The target is a ferric uptake regulator family protein from Pedobacter.

Target sequence: MEDQIVNRLRQHGYQLGLRRMIIIQELCRLNRIESAEDFWLILREQHGISWATVYTNLRILVSIGLMEKEAGLKKSCAYRLIHTDHPVIPAYVRT

Starting antibody Fv, numbered sequentially along each chain: VH: EVQLLESGGGLVQPGGSLRLSCAASGFTFSSYIMGWVRQAPGKGLEWVSSISSSGSRTYYADSVKGRFTISRDNSKNTLYLQMNSLRAEDTAVYYCAKLSFSPDPDDPMYWGQGTLVTVSS VL: DIQMTQSPSSLSASVGDRVTITCRASQYIFFFLNWYQQKPGKAPKLLIYSASSLQSGVPSRFSGSGSGTDFTLTISSLQPEDFATYYCQQPNNIELTFGQGTKVEIK

The predicted pose of the binder on its target:
């Protein structure tokens, strides 16, 4: 999964710096985060990563189809990785 | 609509203690980072403390660290600030805040009306 | 911590004037900056979030600009109800910090 994310980010022209790699690796370990802000607080404590960096990377992963924000949640920033070799999980296929 | 109602302010002597409460409604309290911000008379806004949505992580300004304790009860939708060893410089209006770090317009920061704490002999 | 410096500390202007308030962060904060308005005896009210996004219900004469370390709040045509103190605030770290405030006085 990590290699898939890295390859897709490079295909879209993104640089793979240290902080971005830490975020990707932790997302791969968790697969789903209940709250982006709580995820950020963990990364801040362990690695000194700012909220802006966490949020921007989550937004990028959603925009390129490797992550989805779970539907129906108001403030909740629950996110999950899209685990497929297929290019995209269309929104109309959600369970 | 988001509502934040602070209570527990009052007059207290230096070295005394006071407990502030903030009753929250109109949002899912357990999903939000909450905080306290204070304003001394005629002065600017100063962040005091923040607490994670679960309550497992707490953060304090250096000026209050070791004296103040932030807590929350998600079953009662209530935020607390226990203030010990109060000093004259702690005199301020204390605001309860629903914090927001998201740039999403559906998730703005909200403030209560504030409760006055006066530390004076 | 991220220090926030506002300028000016106070200003006096007439109704209809264009007013500009600046805020500088001691560290790069991208676009993560809020502007608040506070009237005497009231809690702060959010005007601008994310440097330039107007909060719902805020008049269009308010606008924000900037990114990185230098930010600006503009009131294009000052109204009598705009008499207040304005604060910038960074939400880029859990340790929130505010500018010292800018008091706008209207003649």
């Amino acid at each position: 999964m990590e290699d898939q994310i890295v390859n897709r980010l490079r295909q879209h022209g993104y640089q793979l710096g240290l902080r971005r790699m830490i975020i990707i690796q932790e997302l791969c370990r968790l697969n789903r985060i209940e709250s982006a802000e709580d995820f950020w607080l963990i990364l801040r404590e362990q690695h000194g990563i700012s909220w802006a960096t966490v949020y921007t990377n989550l937004r990028i992963l959603v925009s390129i189809g490797l992550m989805e924000k779970e539907a129906g949640l108001k403030k909740s920033c629950a996110y999950r990785l899209i685990h497929t070799d297929h290019p995209v999980i269309p929104a109309y296929v959600r369970t | 609509e988001v509502q934040l109602l602070e209570s527990g302010g009052g007059l207290v002597q230096p070295g005394g203690s006071l407990r502030l409460s903030c009753a929250a409604s109109g949002f899912t309290f357990s999903s939000y980072i909450m905080g306290w911000v204070r304003q001394a008379p005629g002065k600017g806004l100063e962040w005091v403390s923040s607490i994670s949505s679960s309550g497992s992580r707490t953060y304090y300004a250096d000026s209050v660290k070791g004296r103040f304790t932030i807590s929350r009860d998600n079953s009662k939708n209530t935020l607390y600030l226990q203030m010990n060893s109060l000093r004259a410089e702690d005199t301020a209006v204390y605001y309860c805040a629903k914090l927001s770090f998201s740039p999403d317009p559906d998730d703005p920061m909200y403030w209560g009306q504030g409760t006055l704490v006066t530390v004076s002999s | 911590d991220i220090q926030m410096t506002q300028s000016p500390s106070s200003l006096s202007a007439s109704v209809g004037d264009r007013v500009t308030i600046t805020c500088r962060a001691s560290q790069y904060i991208f676009f993560f900056l809020n502007w608040y308005q506070q009237k005497p005896g009231k809690a702060p009210k959010l005007l601008i979030y994310s440097a330039s996004s107007l909060q719902s219900g805020v008049p269009s004469r308010f606008s924000g600009s900037g990114s990185g370390t230098d930010f600006t709040l503009t009131i294009s045509s000052l109204q009598p109800e705009d008499f207040a103190t304005y604060y910038c605030q960074q939400p880029n770290n859990i340790e929130l910090t505010f500018g010292q405030g800018t008091k706008v006085e209207i003649k």

All structures and binding outcomes here are computed, not measured.

## Mutant 1

Problem: VL N93 only brushes target W40 and R44. How does N to D at position 93 look for binding?

Solution: Very promising: predicted binding improves greatly. D93 forms a salt bridge with target R44, which likely outweighs VL I94 losing contact with target W40. This becomes the running best.

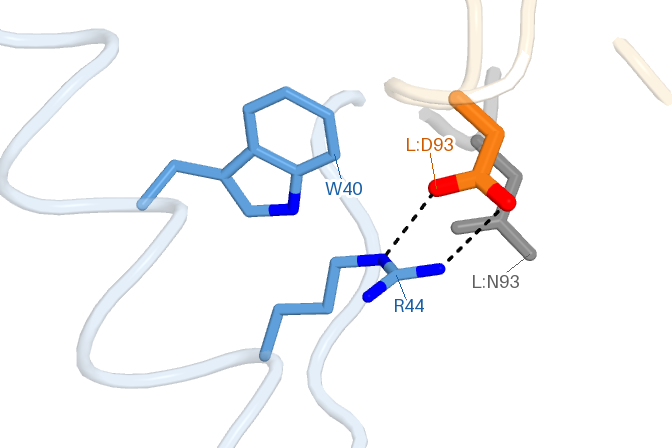
VL N (gray) to D (orange) at position 93, with target W40 and R44 (blue). Here and below, any dashes link polar atoms that lie close in one sampled model; a bond that most other predictions lack is treated as absent in the text.

## Mutant 2

Problem: VH S31 makes a backbone hydrogen bond with target S35. How does S to E at position 31 rate?

Solution: Most likely harmful to predicted binding, so S31 stays. E31 merely grazes target L73, K74 and S76. Losing the S35 bond may be the cost, along with the contacts of VH Y32 with target C77 and VH S53 with target D38.

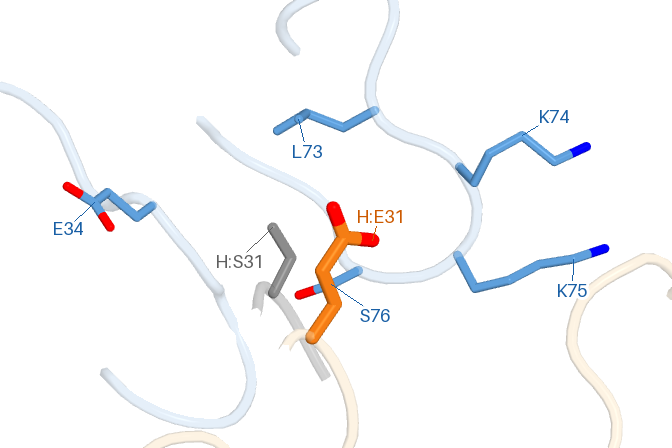
VH S to E at position 31, with target L73, K74 and S76.

## Mutant 3

Problem: VH F101 rests against target E37, W40 and W51, making backbone hydrogen bonds with E37 and W51. How should F to K at position 101 rank against the running best?

Solution: Far below it in predicted binding. K101 cannot be placed reliably, so its contacts are unknown. A charged, flexible chain is probably a poor substitute for a ring beside tryptophans.

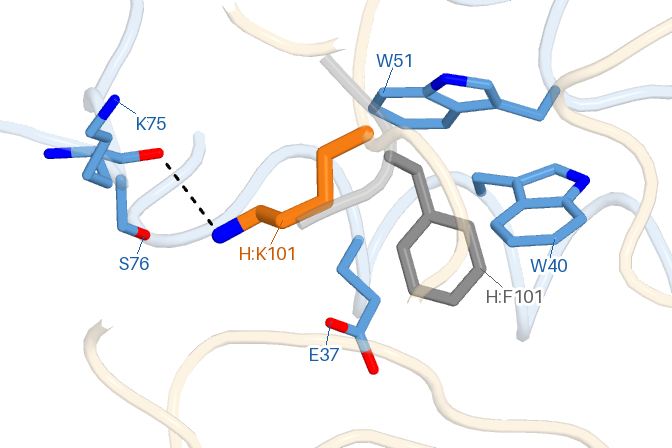
VH F to K at position 101, with target E37, W40 and W51.

## Mutant 4

Problem: VH F27 has no lasting contact with the target. In which direction does F to V at position 27 push binding?

Solution: Nowhere much; predicted binding stays put, and F27 is retained. V27 also makes no lasting contact, which probably explains the result, although VH Y32 loses touch with target C77.

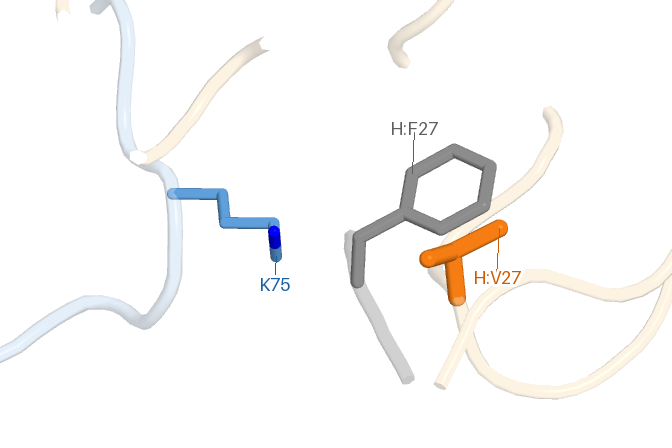
VH F to V at position 27, with target K75.

## Mutant 5

Problem: VL F32 lies against target W51, A52 and Y55. How does F to D at position 32 look for binding?

Solution: Poor; predicted binding deteriorates sharply. D32 finds no stable contact, and VL F30 loses target A52. This largely nonpolar patch seems to need cover that a small carboxylate cannot give.

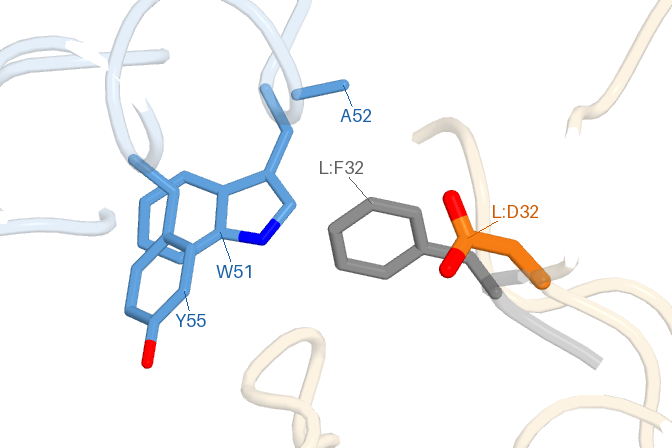
VL F to D at position 32, with target W51, A52 and Y55.

## Mutant 6

Problem: VL F30 sits against target A52. How does F to L at position 30 rate?

Solution: Beneficial, by prediction, and it becomes the running best. L30 still covers A52. Elsewhere, VH T28 meets target K74 and VL E95 gains a salt bridge with target R44, while VH Y32 loses target C77. The smaller hydrophobic side chain may let the interface settle more comfortably.

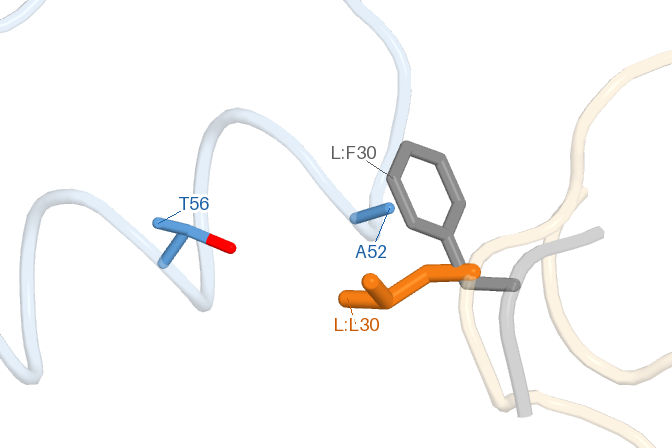
VL F to L at position 30, with target A52 and T56.

## Mutant 7

Problem: VH S31 now only skims target S76. How should S to D at position 31 rank against the running best?

Solution: About level in predicted binding, so S31 stays. D31 leans on target K74 while VH T28 loses that contact, plausibly an even trade. Since the longer glutamate fares worse, albeit in an earlier background, length may matter more than charge.

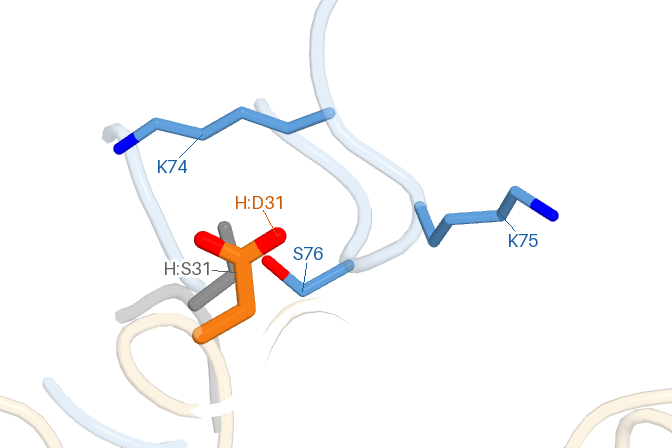
VH S to D at position 31, with target K74, K75 and S76.

## Mutant 8

Problem: VH S102 makes a backbone hydrogen bond with target E37. In which direction does S to F at position 102 push binding?

Solution: Predicted binding hardly moves, and S102 is retained. F102 touches target A36, E37, W51, Y55, C77 and Y79, and VL N92 gains a backbone bond with target W51. Losing the E37 bond and VH D107's contact with target K75 may offset these gains.

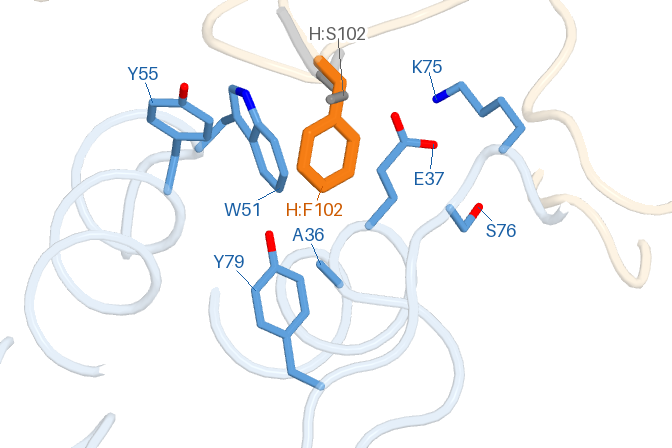
VH S to F at position 102, with target A36, E37, W51, Y55 and Y79.

## Mutant 9

Problem: VL D93 forms a salt bridge with target R44. How does D to N at position 93 look for binding?

Solution: Poor; predicted binding falls steeply. N93 hydrogen-bonds to R44 but lacks the charge. With size nearly unchanged, this reversal of mutant 1 points to charge pairing as the advantage.

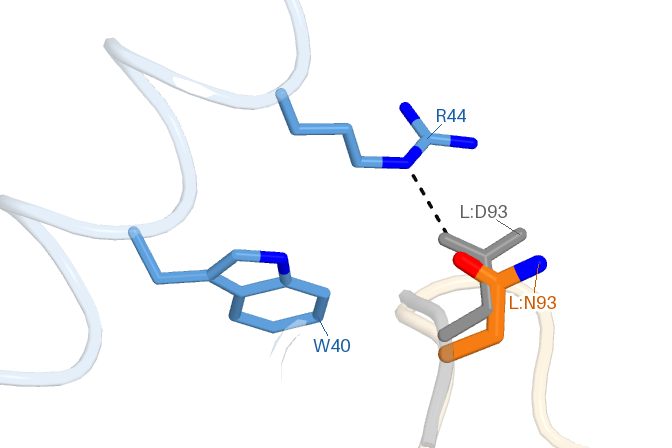
VL D to N at position 93, with target W40 and R44.

## Mutant 10

Problem: VL P91 has only glancing contact with target W51. How does P to H at position 91 rate?

Solution: Most likely beneficial: predicted binding improves, and H91 joins the running best. It too only grazes W51, but VL N92 gains a backbone bond with that residue. VH R57 also meets target E45, while VH T28 loses target K74. The benefit may be indirect, with removal of proline freeing the loop's backbone.

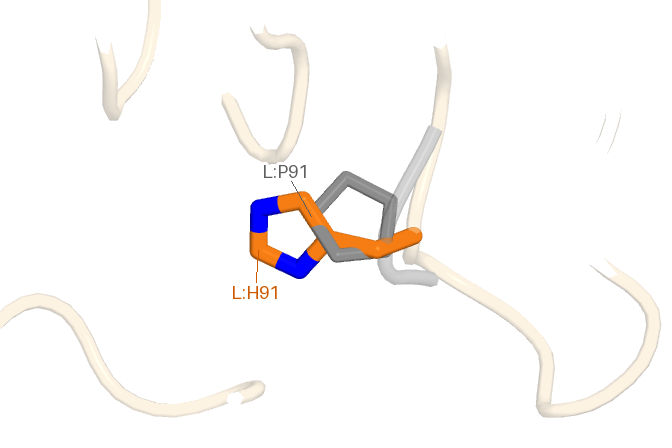
VL P to H at position 91, with no target residue near enough to draw.

## Mutant 11

Problem: VH D107 just reaches target K74. How should D to N at position 107 rank against the running best?

Solution: Roughly level in predicted binding, so D107 stays. N107 has no persistent contact, suggesting a peripheral position. VH I33 gains target E37, while VH R57 and Y59 lose target E45.

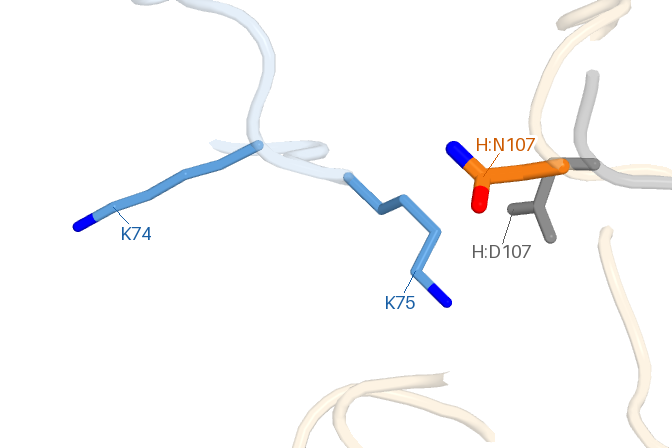
VH D to N at position 107, with target K74 and K75.

## Mutant 12

Problem: VL N92 hydrogen-bonds to the backbone of target W51 and A52. In which direction does N to S at position 92 push binding?

Solution: Downward, by prediction. S92 loses both bonds and only brushes target W40 and W51, while VH R57 and Y59 lose target E45. Serine is probably too short to replace the amide's bond to A52.

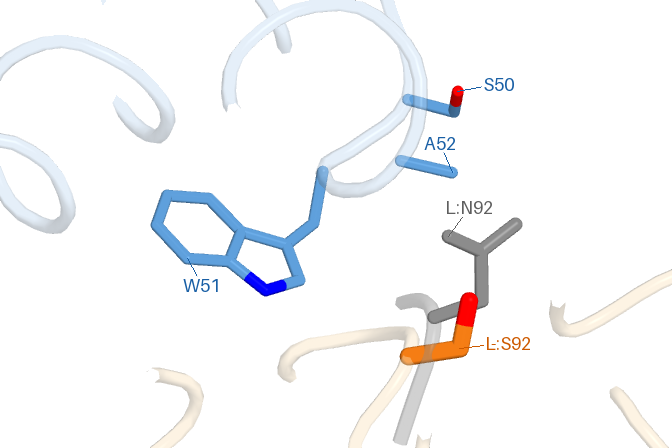
VL N to S at position 92, with target S50, W51 and A52.

## Mutant 13

Problem: VH Y59 rests on target L41 and E45, hydrogen-bonding to the latter. How does Y to W at position 59 look for binding?

Solution: Unremarkable, with predicted binding about unchanged; Y59 stays. W59 keeps only L41. VH I33 gains target E37, but VH R57 loses target E45, and VH S102 and VL N92 lose backbone bonds. Aromatic cover for L41 may be enough here.

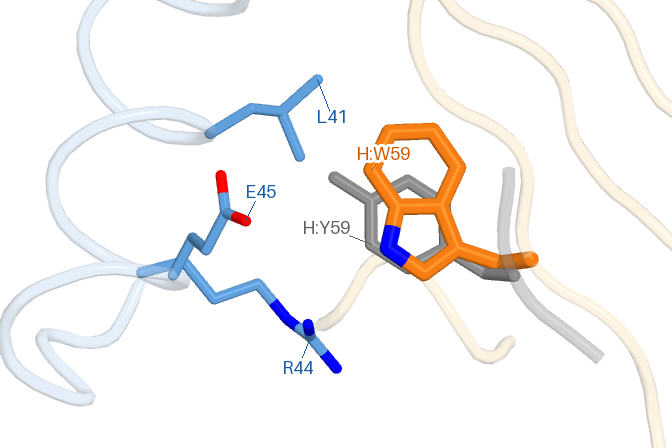
VH Y to W at position 59, with target L41, R44 and E45.

## Mutant 14

Problem: VL I94 nestles against target L41 and R44. How does I to S at position 94 rate?

Solution: Very harmful to predicted binding. S94 hydrogen-bonds to R44, while VH R57 and Y59 gain contact with target L41 and R44, respectively. These apparently cannot replace isoleucine's hydrophobic bulk.

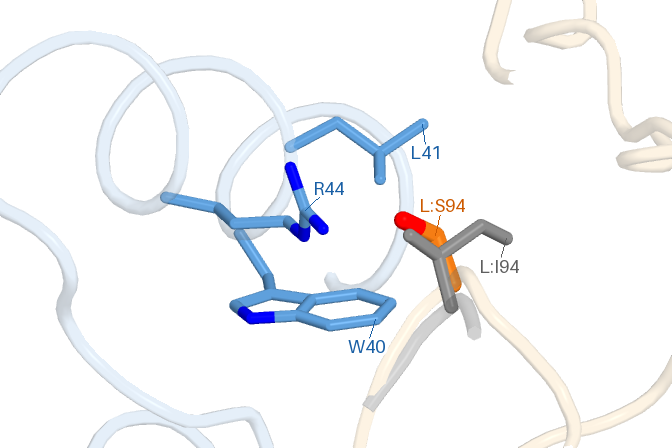
VL I to S at position 94, with target W40, L41 and R44.

## Mutant 15

Problem: VH I33 touches target L41. How should I to L at position 33 rank against the running best?

Solution: About level in predicted binding, so I33 stays. L33 keeps L41 and adds target E37. The two similarly sized hydrophobic residues seem to serve equally well.

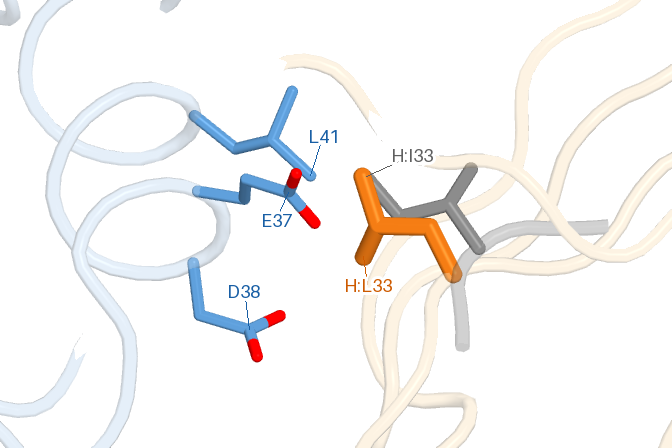
VH I to L at position 33, with target E37, D38 and L41.

## Mutant 16

Problem: VH Y32 lies against target K74. In which direction does Y to D at position 32 push binding?

Solution: Steeply downward, by prediction. D32 forms a salt bridge with K74, but backbone bonds from VH S102 to target E37 and VL N92 to target W51 disappear. The ring may support the wider interface in a way that an ion pair cannot.

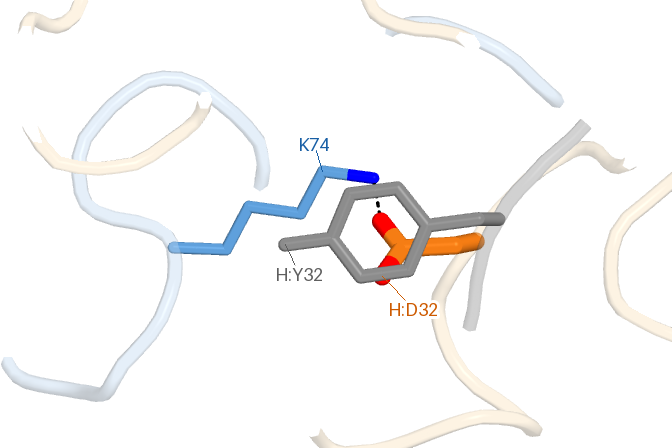
VH Y to D at position 32, with target K74.

## What the target wants

The overall best carries three VL replacements: N to D at position 93, F to L at position 30, and P to H at position 91. Its predicted binding is far better than the starting design's, and its interface is modelled with confidence.

Final sequence: VH: EVQLLESGGGLVQPGGSLRLSCAASGFTFSSYIMGWVRQAPGKGLEWVSSISSSGSRTYYADSVKGRFTISRDNSKNTLYLQMNSLRAEDTAVYYCAKLSFSPDPDDPMYWGQGTLVTVSS VL: DIQMTQSPSSLSASVGDRVTITCRASQYILFFLNWYQQKPGKAPKLLIYSASSLQSGVPSRFSGSGSGTDFTLTISSLQPEDFATYYCQQHNDIELTFGQGTKVEIK

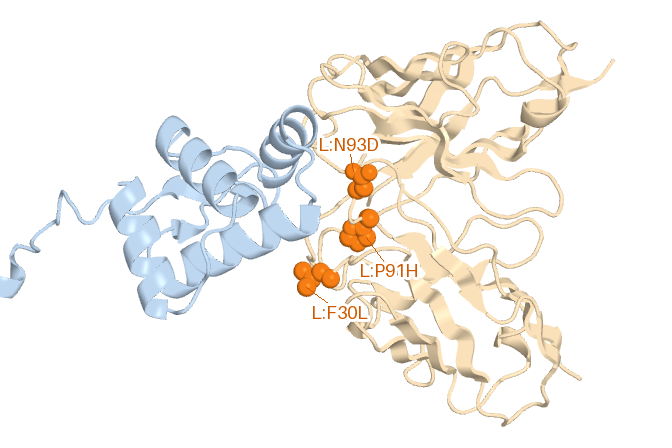
The final complex, with the target pale blue, the binder pale orange and the replaced side chains as orange spheres.

The predictions favor aromatic rings at VH 101 and VL 32 around target W51, another at VH 32 against target K74, and hydrophobic bulk at VL 94 beside target L41. They also favor aspartate at VL 93 to pair with target R44, and asparagine at VL 92 to bond with the target's backbone. Leucine is preferred to phenylalanine at VL 30, and histidine to proline at VL 91, while VH 33 and 59 tolerate the similar residues tried.

They argue against the charged replacements tried for those three rings, against serine at VL 92 or 94, and against glutamate at VH 31. A new salt bridge or hydrogen bond should not be expected to improve binding when it costs established nonpolar packing.